Client: The target is hydroxyacylglutathione hydrolase GloC from Candidatus Acetothermia bacterium.

Target sequence: MVFQVLETPGHTPGSVTFKSGGMLFTGDTLFAGSCGRTDFPGGDWRAMLASLKRLYELPGEFKVYPGHEWTTTLGDERRTNCFMRQALDEA

Starting nanobody: QVQLQESGGGLVQAGGSLRLSCKASGIIFRNYLMTWYRQAPGKERELVALIFPGGGPATVDSVKGRFTISRDNVQNTVYLEMNNLKPEDTAVYYCNAFSLSSRDSYWGQGTQVTVSS

Folding the sequences together gives this model.
């Protein structure tokens, strides 16, 4: 069994994304059409943008399993998620 | 001493239900990513479901709608509720605890689930 843990802070300093095969479990970092809140204690918007850029730059396609709500794909989010696009422009 | 103890496995007919539990000791449970894996005879161990420290359950597509993962941070226990079981769900089910900060990983010894047709 092989898995990888990517550090994707922003919602909390310790937020991660769990990567296994073609699946990403993004917790409270990336959602379908959205991203996690950064306004709670420990949240950091610049860290979130860097994390979203890191996810954008992963090679290949992944099914995305957020901590809440419905699944999506990384390809769809690369094309349509305004926060991921903002991350490319600003991070 | 870190220990993960799975329970709740057994023999069940297809269409039946089981609820697996994994009780943790020796860790600050609320800070761990908890995962259920399974391994059928002759196959590699595969991810079934996981739940982040803050809640944020996810299940793989093959069990979506049938399996639900949840956690109780007061009882230091993660659960896997398995409904509408099928013979292909037959496997040893393992609990894993993963620290997001230290990257330490701990495994339970497994509990057998057998689904007869």
């Amino acid at each position: 069994m092989v898995f990888q843990v990517l550090e994707t802070p922003g919602h909390t300093p310790g937020s991660v994304t769990f990567k296994s095969g073609g699946m990403l479990f993004t917790g409270d970092t990336l959602f379908a059409g959205s991203c996690g809140r950064t306004d709670f204690p420990g949240g950091d918007w610049r860290a979130m943008l860097a994390s979203l850029k890191r996810l954008y730059e992963l090679p290949g396609e992944f099914k995305v399993y957020p901590g809440h709500e419905w699944t999506t794909t990384l390809g769809d989010e690369r094309r349509t998620n305004c926060f991921m696009r903002q991350a490319l422009d600003e991070a | 001493q870190v220990q993960l103890q799975e329970s709740g496995g057994g023999l069940v007919q297809a269409g039946g239900s089981l609820r697996l539990s994994c009780k943790a000791s020796g860790i600050i449970f609320r800070n761990y990513l908890m995962t259920w894996y399974r391994q059928a005879p002759g196959k590699e161990r595969e991810l079934v479901a996981l739940i982040f420290p803050g809640g944020g359950p996810a299940t793989v597509d093959s069990v979506k709608g049938r399996f639900t993962i949840s956690r109780d941070n007061v009882q230091n226990t993660v659960y896997l509720e398995m409904n509408n079981l099928k013979p292909e769900d037959t496997a040893v089910y393992y609990c894993n605890a993963f620290s997001l900060s230290s990257r330490d990983s701990y495994w339970g010894q497994g509990t057998q689930v057998t689904v007869s047709s």

Consultant: All the structures and outcomes we discuss are computed predictions, not laboratory measurements.

Client: Numbering sequentially along each chain, what does Pro57Leu in the binder's CDR2 do?

Consultant: Predicted affinity falls. Pro57 only grazes the target's Pro66 and Gly67, and the leucine variant has no reliable placement. So little contact hardly explains the loss, though proline's rigid ring may help shape the loop. The starting design remains the parent, the best so far and the basis for the next variant.

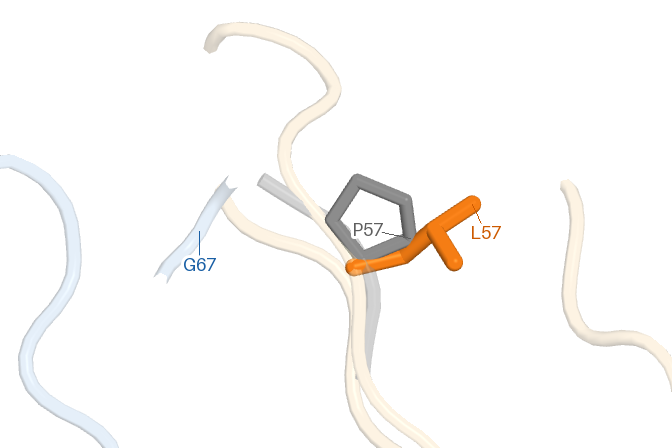
Pro57Leu near target Gly67, with the old side chain in gray, the new one in orange and the target in blue. Here and below, any dashes link polar atoms that lie close in one sampled model; a bond that most other predictions lack is treated as absent in the text.

Client: What about Arg103Ile, in CDR3?

Consultant: It is predicted to bind far worse. Arg103 rests against target Val5 and forms a salt bridge with target Glu7. Isoleucine has neither the charge nor the reach for that pairing, which may be why no dependable binding pose emerges.

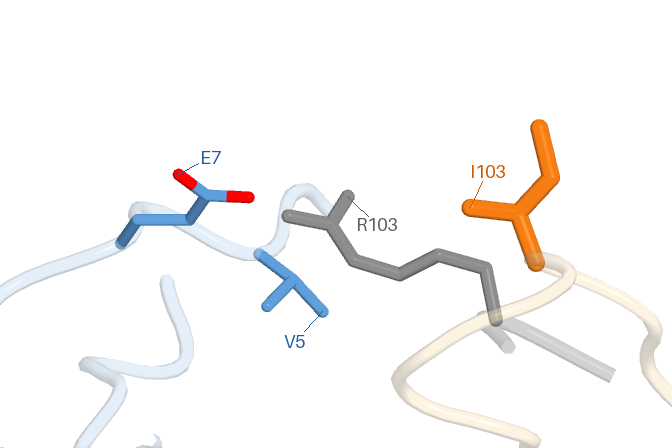
Arg103Ile beside target Val5 and Glu7.

Client: And Phe52Met, in CDR2?

Consultant: That is expected to hurt badly. Phe52 lies against the target's Phe25 and Gly27, whereas the methionine variant cannot be placed with confidence. Glycine leaves its backbone exposed, and a flat ring probably covers that surface better than a flexible chain.

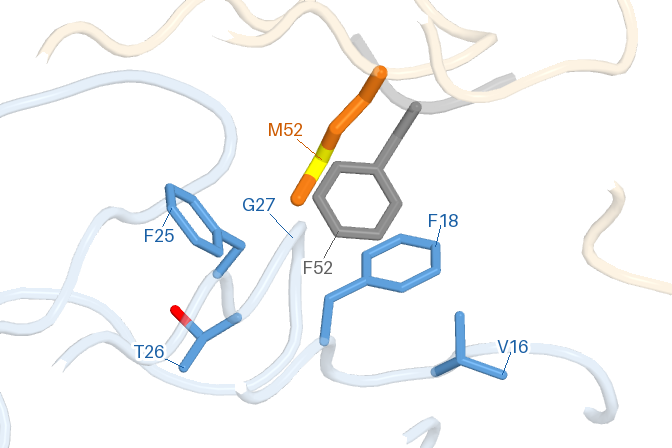
Phe52Met with target Val16, Phe18, Phe25 and Gly27.

Client: How does the combination Pro57Leu/Arg103Glu fare?

Consultant: The predicted effect is strongly negative, and the binding arrangement is uncertain. Besides removing the proline, it puts a negative charge where arginine pairs with the target's negative Glu7. Repulsion is plausible, but Pro57Leu is unfavorable by itself, so glutamate cannot take all the blame.

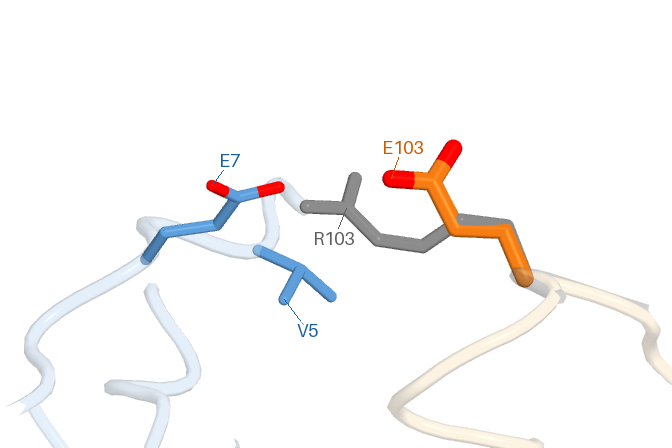
Arg103Glu near target Val5 and Glu7, with the variant laid onto the parent's pose.

Client: What happens with Arg103Val?

Consultant: Predicted affinity drops steeply, and no trustworthy pose remains. Valine could in principle pack against target Val5, but cannot pair with Glu7. Together with the isoleucine result, this suggests that a short, branched hydrocarbon is a poor substitute for arginine's long chain and polar tip.

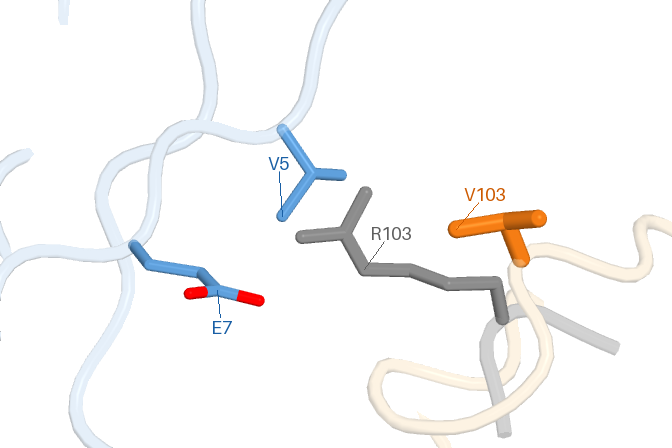
Arg103Val beside target Val5 and Glu7.

Client: What about Leu50Ile, in CDR2?

Consultant: Predicted affinity rises, and this variant becomes the parent. Both isomers contact the target's Phe18 and Phe25. The gains appear elsewhere: binder Thr35 now meets Phe18, and binder Arg103 hydrogen-bonds to the backbone of target Val5. Moving the side chain's branch closer to the backbone may let the nanobody settle better against the target's strands.

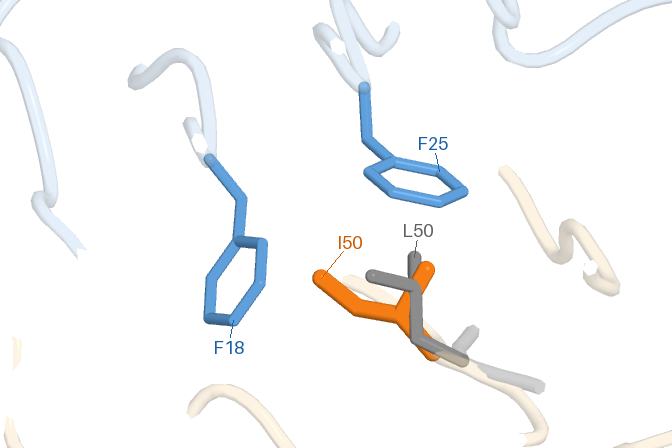
Leu50Ile against target Phe18 and Phe25.

Client: Next is Ala58Asn/Asp104Glu, in CDR2 and CDR3 respectively.

Consultant: The pair is predicted to bind better, and both substitutions join Ile50 in the parent. Ala58 touches only target Phe25. Asparagine keeps that contact, reaches target Tyr65 and hydrogen-bonds to the backbone of Pro66, a job well suited to an amide. Binder position 104 has no steady target contact before or after. Asn58 is therefore the likelier contributor, although this variant cannot separate the two.

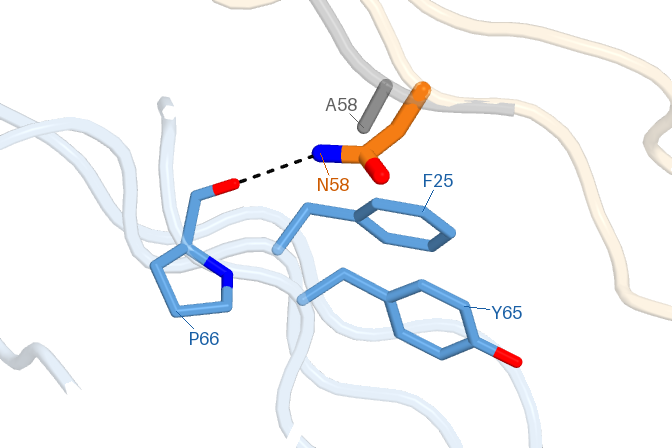
Ala58Asn with target Phe25, Tyr65 and Pro66.

Client: What does Gly56Tyr do in CDR2?

Consultant: It is expected to help, and it is carried forward. Glycine merely brushes target Gly67. Tyrosine lies against the target's loop residues Gly27, Asp28 and Gly67, and hydrogen-bonds to Asp28. Its ring seems to fill unused space while its hydroxyl offers the acidic residue a partner.

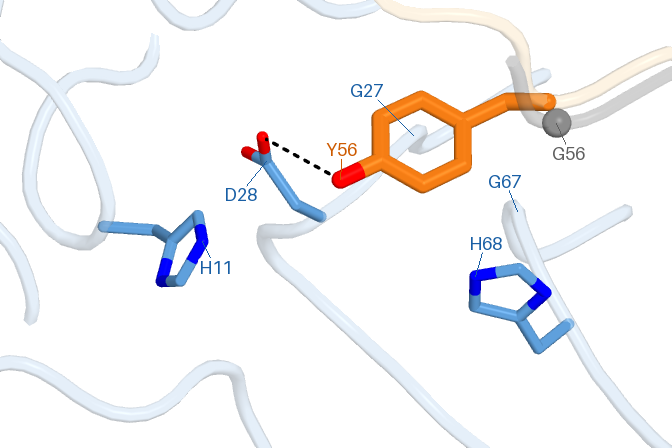
Gly56Tyr among target His11, Gly27, Asp28, Gly67 and His68.

Client: And Phe52Arg on this new parent?

Consultant: Predicted affinity falls sharply. Here Phe52 contacts the target's Val16, Phe25 and Gly27, while the arginine variant finds no convincing fit. Burying a charge on this largely nonpolar patch would mean shedding water with little compensation, a likely reason for the loss.

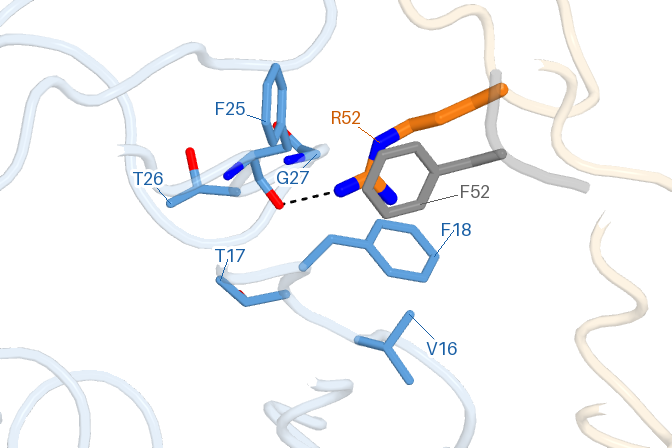
Phe52Arg near target Val16, Phe18, Phe25 and Gly27.

Client: What if Ile50Leu/Asn58Ala restores two starting residues?

Consultant: The variant is predicted to bind much worse. Leu50 still meets target Phe18 and Phe25, but Ala58 retains only Phe25, giving up Tyr65 and the bond to Pro66. Binder Leu47 also loses target Phe18, and binder Tyr56 loses its Gly27 contact and its bond to Asp28. Tyr56 apparently depends on its neighbors for positioning, though the pair does not show how much each reversion costs.

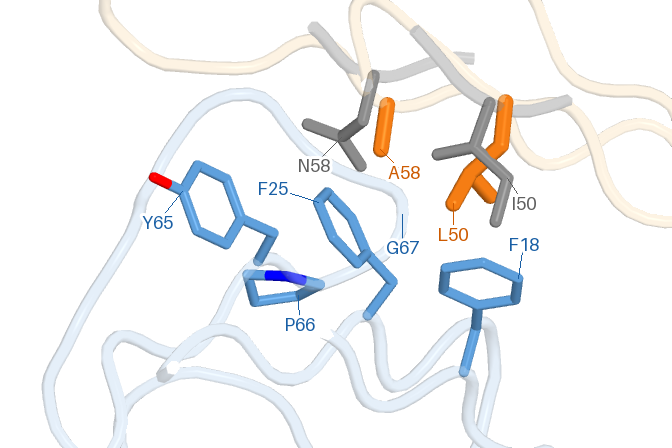
Ile50Leu/Asn58Ala with target Phe18, Phe25, Tyr65 and Pro66.

Client: How about Leu33Asn, in CDR1?

Consultant: It has a large negative predicted effect. Leu33 sits against target Phe18, and with asparagine the complex is too uncertain to assign contacts. The two side chains are similar in size, so the probable problem is a polar amide facing a hydrophobic ring.

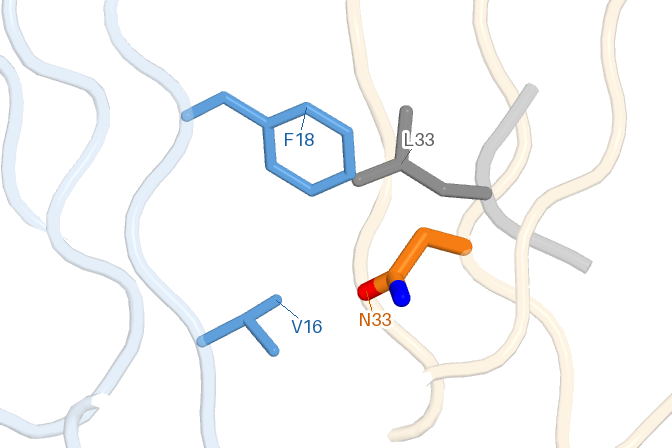
Leu33Asn beside target Val16 and Phe18.

Client: What comes of Asn58Gly?

Consultant: Predicted affinity falls. Glycine scarcely reaches target Phe25 and loses the Tyr65 contact and the Pro66 hydrogen bond. Binder Tyr56 no longer bonds to target Asp28, while binder Asp61 and Arg103 lose their packing against target Lys63 and Val5, respectively. Since Glu104 is still present, this supports a role for the asparagine itself, perhaps in steadying the loop.

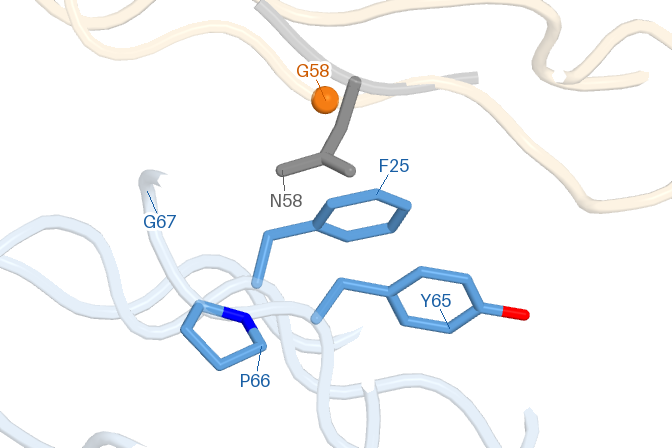
Asn58Gly near target Phe25, Tyr65, Pro66 and Gly67.

Client: And Thr35Trp, in CDR1?

Consultant: That is expected to hurt severely. Thr35 touches target Phe18, and the tryptophan variant has no well-defined pose. Binder Leu33, Leu47 and Ile50 already gather around the same ring, so there is probably no room for such a large side chain.

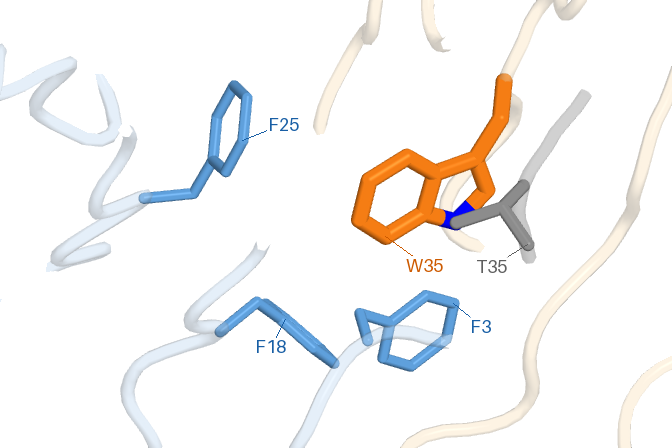
Thr35Trp with target Phe3, Phe18 and Phe25.

Client: What about Phe52Tyr?

Consultant: It is predicted to bind far worse. Tyrosine adds only a hydroxyl to the ring that meets target Val16, Phe25 and Gly27, yet the placement becomes unreliable. That hydroxyl may clash or be buried without a partner. Alongside methionine and arginine, it suggests a site that selects for both phenylalanine's shape and its nonpolar character.

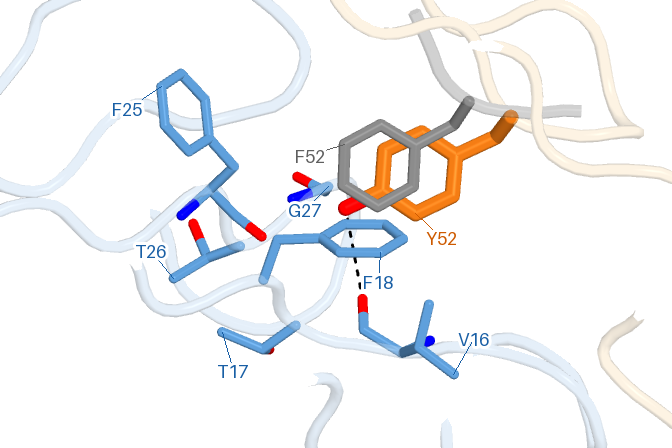
Phe52Tyr near target Val16, Phe18, Phe25 and Gly27.

Client: How does Ser105Leu, in CDR3, turn out?

Consultant: Predicted affinity is essentially unchanged, so the parent keeps serine. Leucine turns a glancing touch on target Phe3 into fuller packing, while binder Leu47 loses contact with target Phe18. These changes may cancel, or both may matter little. An added hydrophobic contact does not guarantee a gain.

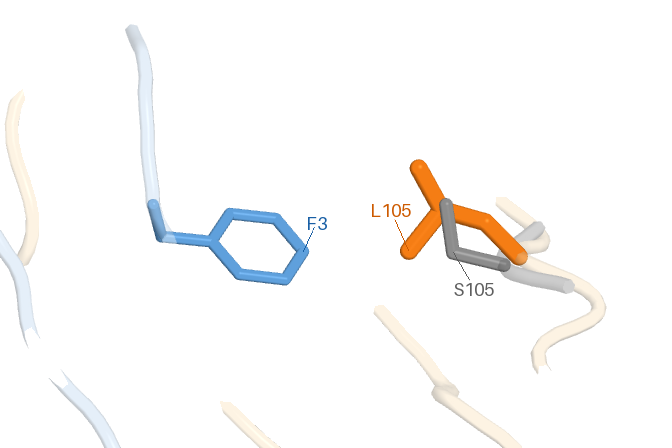
Ser105Leu beside target Phe3.

Client: And Phe98Ile, also in CDR3?

Consultant: The predicted effect is negative. Phe98 spans the target's Phe3 and Val5, whereas isoleucine keeps Phe3 and trades Val5 for Phe18. Binder Arg103 regains its salt bridge with target Glu7, which the current parent lacks, but that does not compensate. The broad ring presumably covers this patch better.

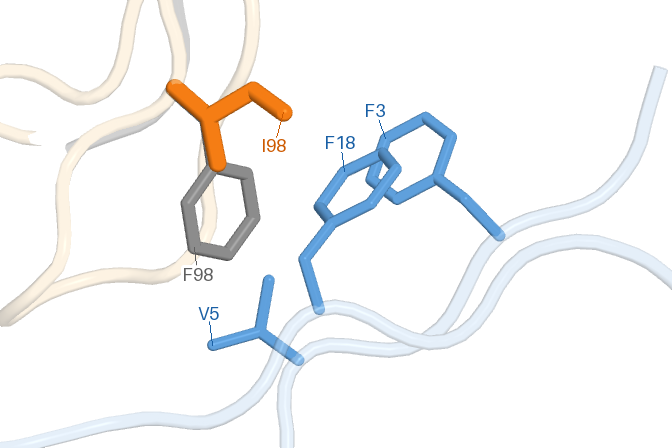
Phe98Ile among target Phe3, Val5 and Phe18.

Client: What does Ile50Leu do by itself?

Consultant: Predicted affinity falls a long way. Ile50 nestles against target Phe18 and Phe25, and this variant cannot be positioned reliably. Leucine does reach both rings in the starting design and the double reversion, so contacts alone do not explain the size of the loss. Still, the comparisons consistently favor isoleucine, probably for its shape.

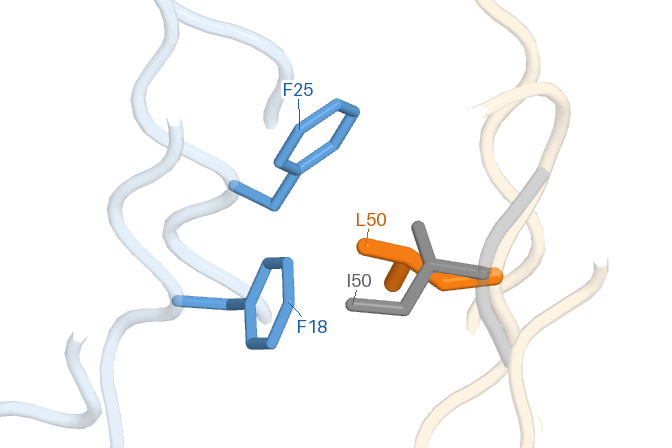
Ile50Leu beside target Phe18 and Phe25.

Client: What about Asn58Leu?

Consultant: It is expected to hurt greatly, and leaves the binding geometry unresolved. Asn58 fits against target Phe25 and Tyr65 while bonding to the Pro66 backbone. Leucine is about the same size but, like glycine and alanine, has no side-chain donor. The position seems to need that hydrogen bond as well as a close fit.

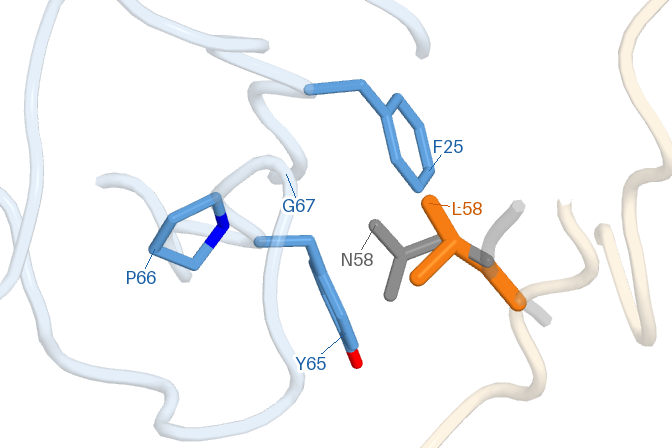
Asn58Leu with target Phe25, Tyr65, Pro66 and Gly67.

Client: How does Tyr56Phe/Arg103His fare?

Consultant: It is predicted to bind worse. Phe56 still covers target Gly27, Asp28 and Gly67, but without the hydroxyl it loses the bond to Asp28. His103 makes no lasting target contact, giving up arginine's packing and backbone bond at Val5. Binder Leu47 also parts from target Phe18. Either substitution, or both, could be responsible, and neither is kept.

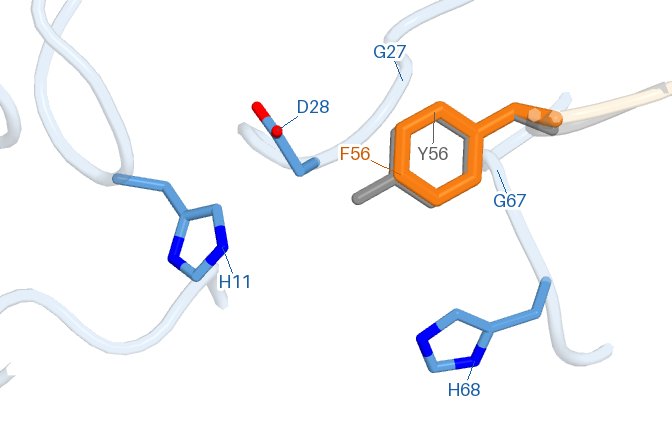
Tyr56Phe among target His11, Gly27, Asp28, Gly67 and His68.

Client: Which design is best overall?

Consultant: The one carrying Leu50Ile/Gly56Tyr/Ala58Asn/Asp104Glu. It is predicted to bind far better than the starting nanobody, and its interface is modelled with confidence.

Final sequence: QVQLQESGGGLVQAGGSLRLSCKASGIIFRNYLMTWYRQAPGKERELVAIIFPGGYPNTVDSVKGRFTISRDNVQNTVYLEMNNLKPEDTAVYYCNAFSLSSRESYWGQGTQVTVSS

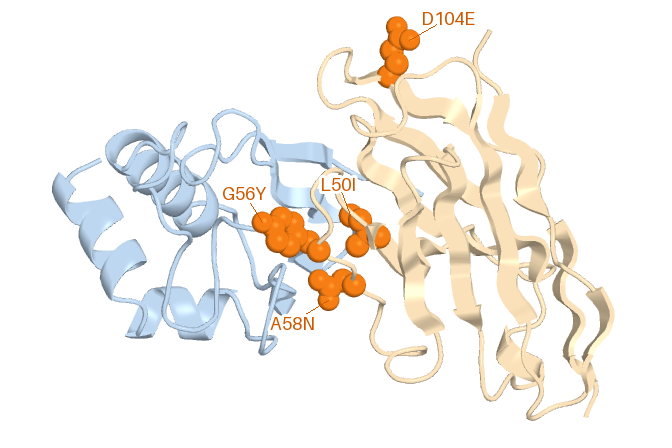
The whole final complex, with the target in pale blue, the binder in pale orange and the side chains that differ from the start as orange spheres.

Client: So what does this target want from a binder?

Consultant: The predictions favor closely fitted, mostly nonpolar side chains over the target's Val16, Phe18 and Phe25. On the binder, that means leucine at 33, a small residue such as threonine at 35, isoleucine at 50 and phenylalanine at 52, with another phenylalanine at 98 covering target Phe3 and Val5.

Around that core, they favor side chains that both pack and hydrogen-bond: Tyr56 with target Asp28, Asn58 with the backbone of target Pro66, and Arg103 with the backbone of target Val5. Arginine's salt bridge to Glu7 appears only in some designs, and not in the final one.

The binder's framework also takes part, although no variant tests it. Tyr37 meets target Met1, Leu47 and Val60 meet target Met23, and Asp61 forms a salt bridge with target Lys63 and a hydrogen bond with Tyr65. Binder Glu104 has no demonstrated role, and leucine at 105 brings no predicted gain.

The predictions argue against added polarity at 33 or 52, a flexible chain at 52, great bulk at 35, losing the amide at 58, short hydrophobic residues at 103 and leucine in place of Pro57. Even changes that look conservative, such as Ile50Leu and Phe52Tyr, are expected to be costly on this surface.